# Side-chain requirements of a minibinder against bacterial dihydrofolate reductase

The target is a bacterial dihydrofolate reductase, with the sequence: MIISFVVAVAQNGVIGSHNDLPFYIPEDLRHFKKLTEGRTVLMGRNTFNSILKRLGKPLPNRKNVVVTHDLNFHQEGVIVFHSLEEALKQLEKDTDELMIAGGAQIYKQLVDLGQVDRIYMTHVHKKVEGDIMFPELDLSKWKKFDEERHEEFTWTTYDRI

The starting design is a 63-residue minibinder: MTDEEIAKERKEFEEIWEKGLKEIKAAGSEEERERLKKELIEKLKNFPMLDLIGEDEVLKDAN

Modelled complex:
């Protein structure tokens, strides 16, 4: 199973603020949809709550997986696991590529375990206010596979060396 | 954006979407139906929700 991050990061490392997206880039939202549509998307509870606030429902045309310690959490159309370890064990059986949509705690756990194979990173060309940060990553262990530069952002794909 | 502003934006999106589907379903010709589909997408083009769910999801129940 390939484990891939999908994340937009500001110049100052911010990825979120009070359960809201810290920036609006339409091209990047369409890019996220293109990368994740038809695939399994794993996220934490706070990230999923932000999706529900904005859409009123889970992400359409994707297998929505939520990892949460809340044993009573249930949502129609969502597969729930109560640990990241159990989620990875079960998903490995029938998932070719697992798309990780955050939040920061899920990214950090997978980085700490060394279980990230690819990063689809949007480098946003500005600093933004926010309290949710992308975890520190030793980029010397990562190779740029592909890069597409735009005026306000750059899409970079990193493969683990 | 606050939670209240996000909820208002979603509600506006859903109201435009529901009204647009109703108009498309009531269309008297295929040409009018296709024109109304394009108009609906144009009305929704500046909402983040359209970028996240896609035009195909919006129009799936229009036929």
């Amino acid at each position: 199973m390939i484990i891939s991050f999908v994340v937009a990061v500001a110049q100052n490392g911010v990825i979120g603020s009070h359960n809201d997206l810290p920036f609006y880039i339409p091209e990047d939202l369409r890019h996220f949809k293109k990368l994740t549509e038809g695939r399994t998307v794993l996220m934490g509870r706070n990230t999923f709550n932000s999706i529900l606030k904005r859409l009123g429902k889970p992400l359409p045309n994707r297998k929505n997986v939520v990892v949460t310690h809340d044993l009573n959490f249930h949502q129609e159309g969502v597969i729930v696991f109560h640990s990241l370890e159990e989620a990875l064990k079960q998903l490995e059986k029938d998932t070719d590529e697992l798309m990780i949509a955050g939040g920061a705690q899920i990214y950090k756990q997978l980085v700490d375990l060394g279980q990230v194979d690819r990063i689809y990173m949007t480098h946003v060309h500005k600093k933004v206010e926010g309290d949710i940060m992308f975890p520190e990553l030793d980029l010397s262990k990562w190779k740029k596979f592909d890069e597409e530069r735009h005026e306000e952002f750059t899409w970079t794909t990193y493969d683990r060396i | 954006m606050t939670d209240e502003e996000i909820a208002k934006e979603r509600k506006e999106f859903e109201e435009i979407w529901e009204k647009g589907l109703k108009e498309i379903k009531a269309a008297g010709s295929e040409e009018e139906r296709e024109r109304l589909k394009k108009e609906l997408i144009e009305k929704l083009k500046n909402f983040p929700m359209l970028d996240l769910i896609g035009e195909d999801e919006v129009l799936k129940d229009a036929n």

The site spans two helical stretches of the target, one bearing Pro26, Leu29 and Arg30, the other Lys53, Arg54 and Leu55. Target loops add Tyr24, Gly56, Lys57, Pro60, Asn61 and Arg62, giving a surface that mixes hydrophobic and basic side chains. All structures and binding effects below are a prediction model's estimates, presumably reasonable but not measured. Each design is made from, and compared with, the best one so far, called the reference.

1. D51F replaces an aspartate in binder helix 3 that hydrogen-bonds to the target's Tyr24, rests against Pro26 and Leu29, and forms a salt bridge with Arg30. The variant is predicted to bind on par with the reference, which is retained. The ring lies against the same target residues, while binder Lys45 gains a backbone hydrogen bond to Tyr24 and binder Glu55 pairs with Arg30. Such gains may offset the lost polar bonds, which include the salt bridge from binder Glu57 to target Lys57.

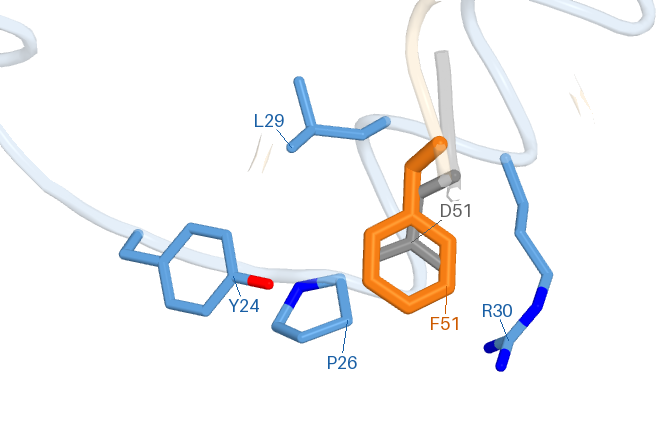
D51F beside target Tyr24, Pro26, Leu29 and Arg30, with the old side chain gray, the new one orange and target residues blue. Only one of the repeated predictions is pictured each time, with dashes for its possible hydrogen bonds; the text follows the consensus of the predictions, so the two can differ.

2. E57M alters a glutamate in binder helix 4 that pairs with the target's Lys57, touches Pro60 and hydrogen-bonds to Asn61. The calculation suggests poorer binding. The variant cannot be placed reliably, so a need for the glutamate's polar contacts is only an inference.

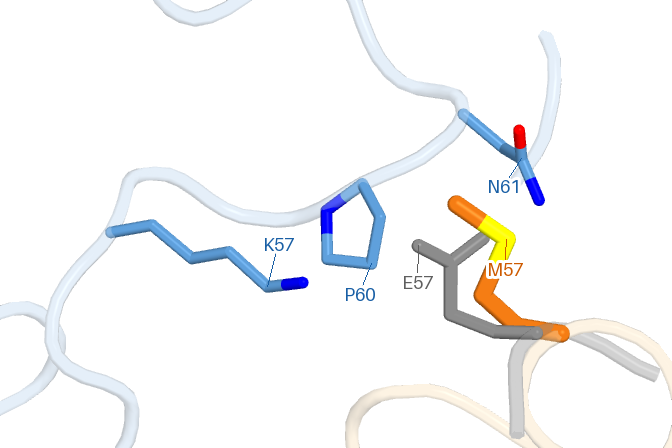
E57M with target Lys57, Pro60 and Asn61.

3. D51E lengthens the binder aspartate that links the target's Tyr24 and Arg30, preserving its charge. Predicted binding deteriorates relative to the reference. Glutamate keeps the Arg30 salt bridge and the Leu29 contact but loses Tyr24 and Pro26, suggesting that charge alone is insufficient here.

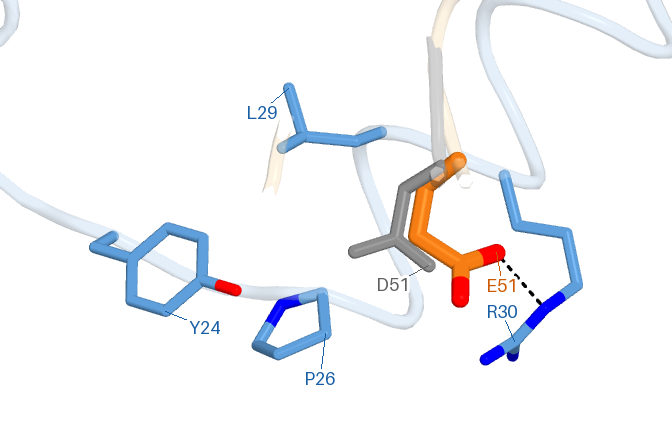
D51E with target Tyr24, Pro26, Leu29 and Arg30.

4. D3E extends an aspartate in binder helix 1 that lies against target Lys53 and forms a salt bridge with it. The computed verdict is reduced binding. Glutamate makes the same contacts, which leaves the decline unexplained.

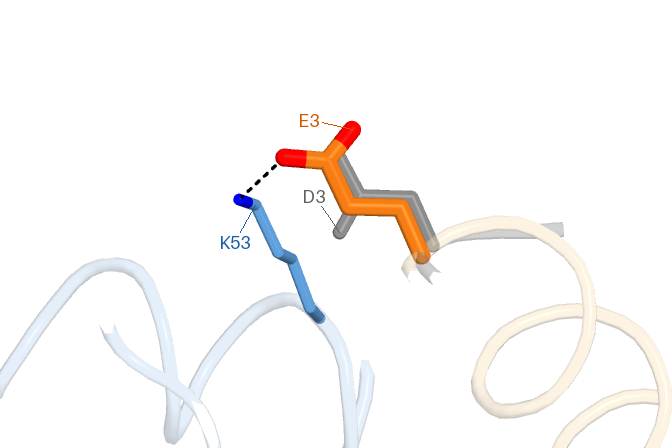
D3E with target Lys53.

5. R10K exchanges an arginine in binder helix 1 that hydrogen-bonds to the backbone of target Lys53 and runs along Arg54, Leu55 and Gly56. By the model's reckoning, the variant is a weaker binder than the reference. No dependable bound arrangement emerges. Lysine keeps the charge but may be unable to mimic the flat, hydrogen-bonding guanidinium group.

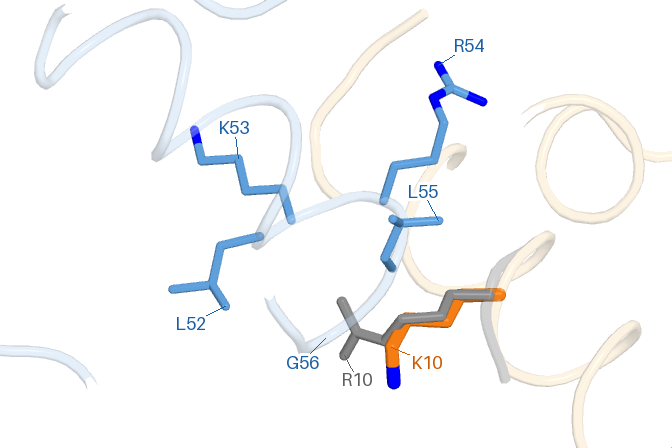
R10K with target Leu52, Lys53, Arg54, Leu55 and Gly56.

6. M1Q changes the binder's N-terminal residue, which only grazes the target's Asp20 and Arg54. The variant is expected to be a better binder and becomes the reference. Glutamine hydrogen-bonds to Arg54, and its amide plausibly suits that charged neighbour better than a nonpolar chain does.

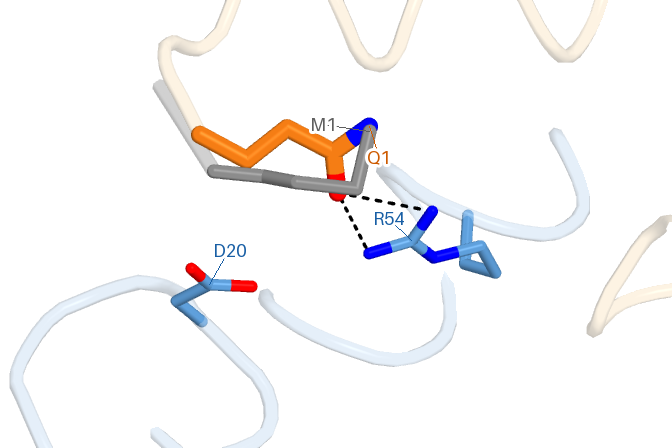
M1Q with target Asp20 and Arg54.

7. R10Y puts an aromatic ring in place of binder Arg10, which in this reference bonds to the target's Lys53 backbone and touches Leu55 and Gly56. Modelling suggests far poorer binding. The variant's placement is uncertain, but together with the lysine result it implies a need for arginine's particular reach and bonding geometry.

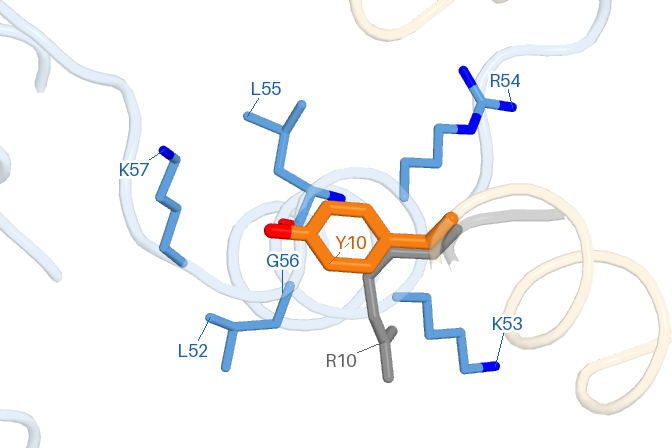
R10Y with target residues Leu52 through Lys57.

8. D51S shortens and neutralizes the binder aspartate that meets the target's Tyr24, Pro26, Leu29 and Arg30. Modelled binding falls below that of the reference. Serine touches only Leu29, apparently supplying neither the polar bonds of aspartate nor the broad surface of phenylalanine.

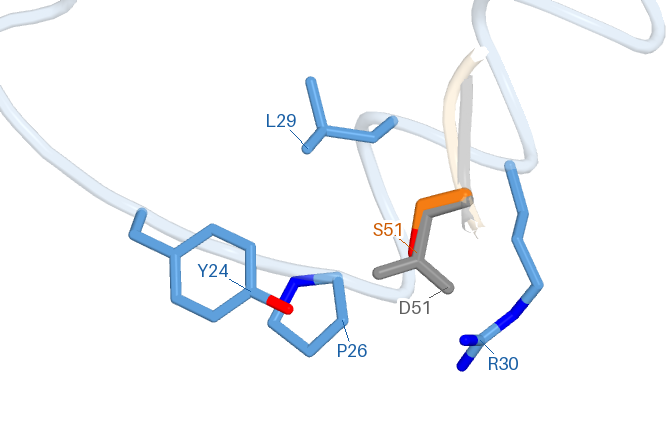
D51S with target Tyr24, Pro26, Leu29 and Arg30.

9. I53T replaces an isoleucine in binder helix 3 that nestles against the target's Leu55 and Pro60. The predicted verdict is greatly reduced binding. The model settles on no trustworthy pose, though a smaller side chain bearing a hydroxyl would presumably cover this hydrophobic patch poorly.

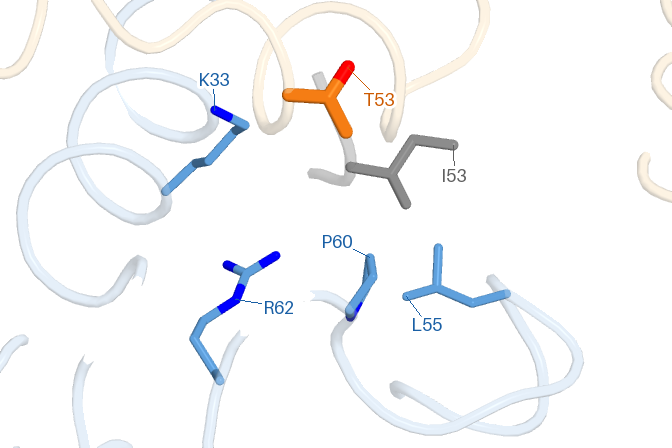
I53T, laid onto the earlier design's pose, with target Lys33, Leu55, Pro60 and Arg62.

10. E57A trims the binder glutamate that engages the target's Lys57, Pro60 and Asn61. The model rates this variant a far weaker binder than the reference. Alanine still touches Pro60, so the missing salt bridge and hydrogen bond probably account for the loss.

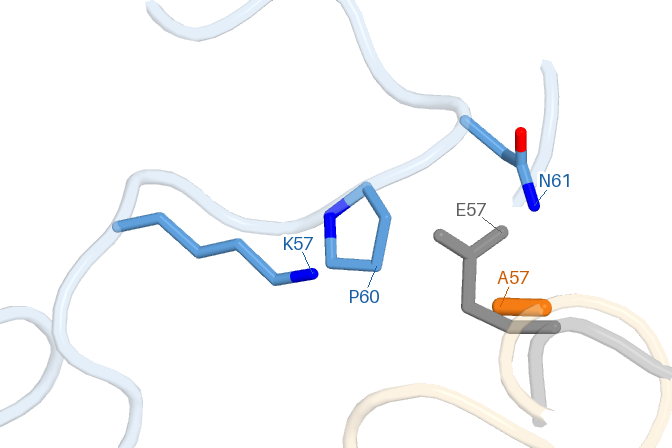
E57A with target Lys57, Pro60 and Asn61.

11. P48M replaces a proline at the start of binder helix 3 that, in this reference, rests on target Tyr24. The variant is predicted to be a better binder and becomes the reference, carrying M1Q with it. Methionine keeps Tyr24 and also reaches the target's Leu29 and Arg54, probably filling space that the compact proline leaves open.

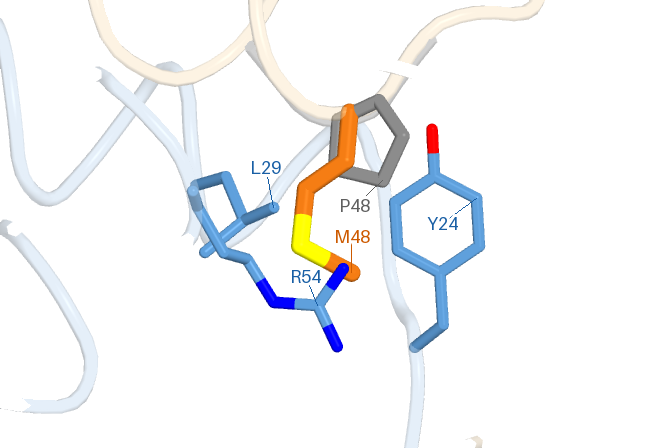
P48M with target Tyr24, Leu29 and Arg54.

12. E34Q neutralizes a glutamate in binder helix 2 that has no lasting contact with the target. The calculation suggests essentially unchanged binding, and the mutation is not kept. Glutamine is similarly unengaged, consistent with a position outside the interface.

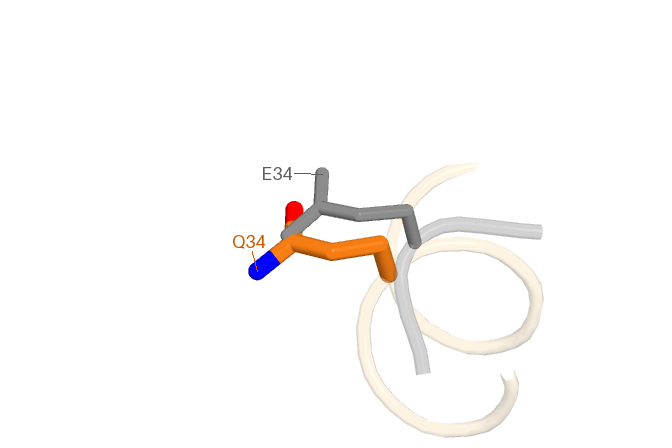
E34Q, with no target residue near enough to be drawn.

13. F47P alters the binder loop just before helix 3, where phenylalanine only brushes target Tyr24. Computed binding deteriorates sharply against the reference. Proline gains packing and a backbone hydrogen bond with Tyr24, but binder Ile53 loses target Pro60, and binder Glu57 loses its salt bridge to target Lys57. The constrained backbone may shift the following helices, at a cost exceeding the local gain.

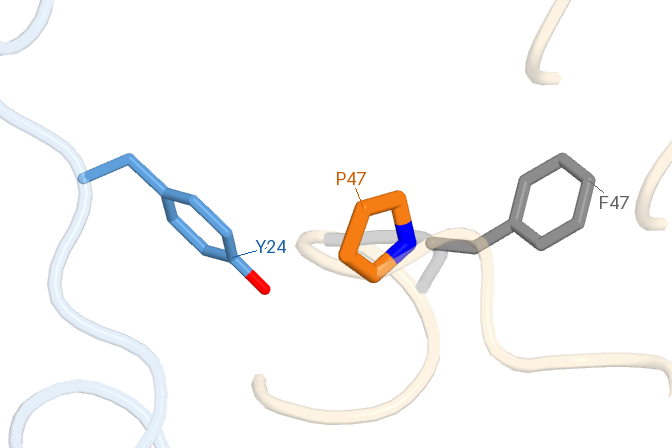
F47P with target Tyr24.

14. E57D shortens the binder glutamate that reaches the target's Lys57, Pro60 and Asn61, retaining its charge. The model's verdict is reduced binding. Aspartate keeps the Asn61 hydrogen bond but loses Lys57 and Pro60 and sits near target Glu37, while binder Ile53 also parts from Pro60. Inadequate reach and repulsion between the acids are both plausible causes.

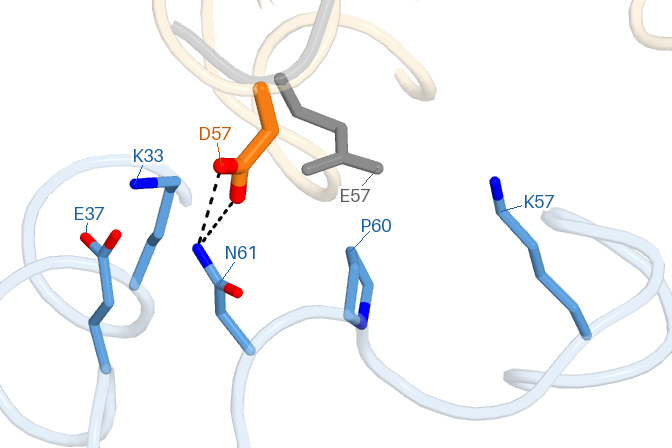
E57D with target Lys33, Glu37, Lys57, Pro60 and Asn61.

15. L52M exchanges a leucine in binder helix 3 that contacts the target's Leu29 and Leu55 and makes a backbone hydrogen bond to Arg62. By the model's estimate, the variant is a stronger binder, and it becomes the reference. Methionine gives up the Arg62 bond but keeps both leucines and adds target Arg54. Its longer, unbranched chain may follow this surface more closely.

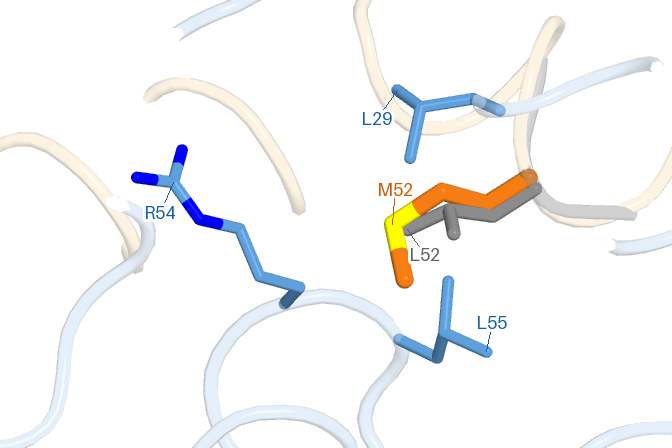
L52M with target Leu29, Arg54 and Leu55.

16. M52Q substitutes a polar chain of similar length for the binder methionine now lying against the target's Leu29, Arg54 and Leu55. The variant is expected to be a poorer binder than the reference. Glutamine retains the leucines but loses Arg54, and its amide is probably ill suited to such hydrophobic neighbours.

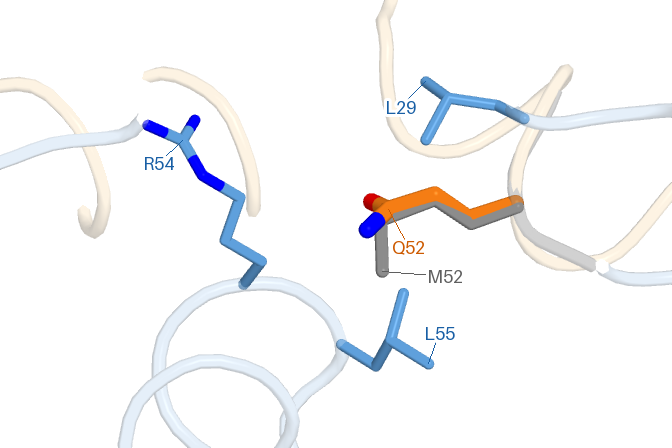
M52Q with target Leu29, Arg54 and Leu55.

The best design overall combines M1Q, P48M and L52M, has a confidently modelled interface, and is predicted to bind far better than the start: QTDEEIAKERKEFEEIWEKGLKEIKAAGSEEERERLKKELIEKLKNFMMLDMIGEDEVLKDAN

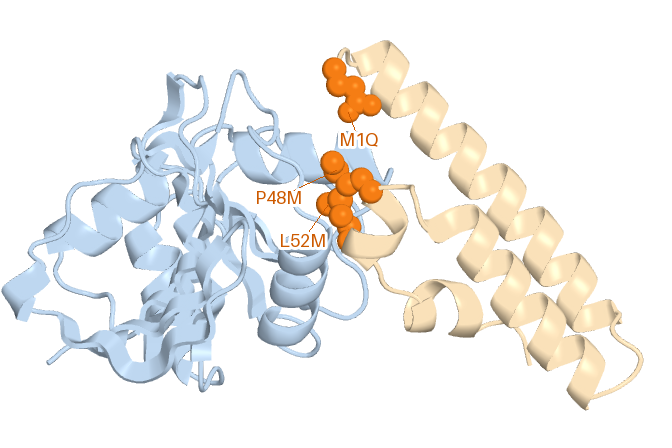
The final complex, with the target pale blue, the binder pale orange and the side chains changed by M1Q, P48M and L52M as orange spheres.

Against this target, the predictions favor a hydrophobic centre on binder helix 3, where Met48, Met49, Met52 and Ile53 together cover the target's Leu21, Tyr24, Leu29, Arg54, Leu55 and Pro60. Long, flexible, nonpolar side chains are preferred at positions 48 and 52, and isoleucine over threonine at 53. Binder position 51 appears to need a residue that reaches target Tyr24 and Pro26 as well as Arg30, as both aspartate and phenylalanine do.

Around this centre, the predictions favor closely fitted polar residues on the binder: Gln1 and the untested Glu9 for target Arg54, Asp3 for target Lys53, Arg10 for that lysine's backbone, and a full-length Glu57 for target Lys57 and Asn61. They argue against polar replacements at binder positions 52 and 53, serine at 51, tyrosine at 10, removal of the acid at 57, and proline at 47. Preserving charge is no safeguard, since D3E, R10K, D51E and E57D all weaken predicted binding.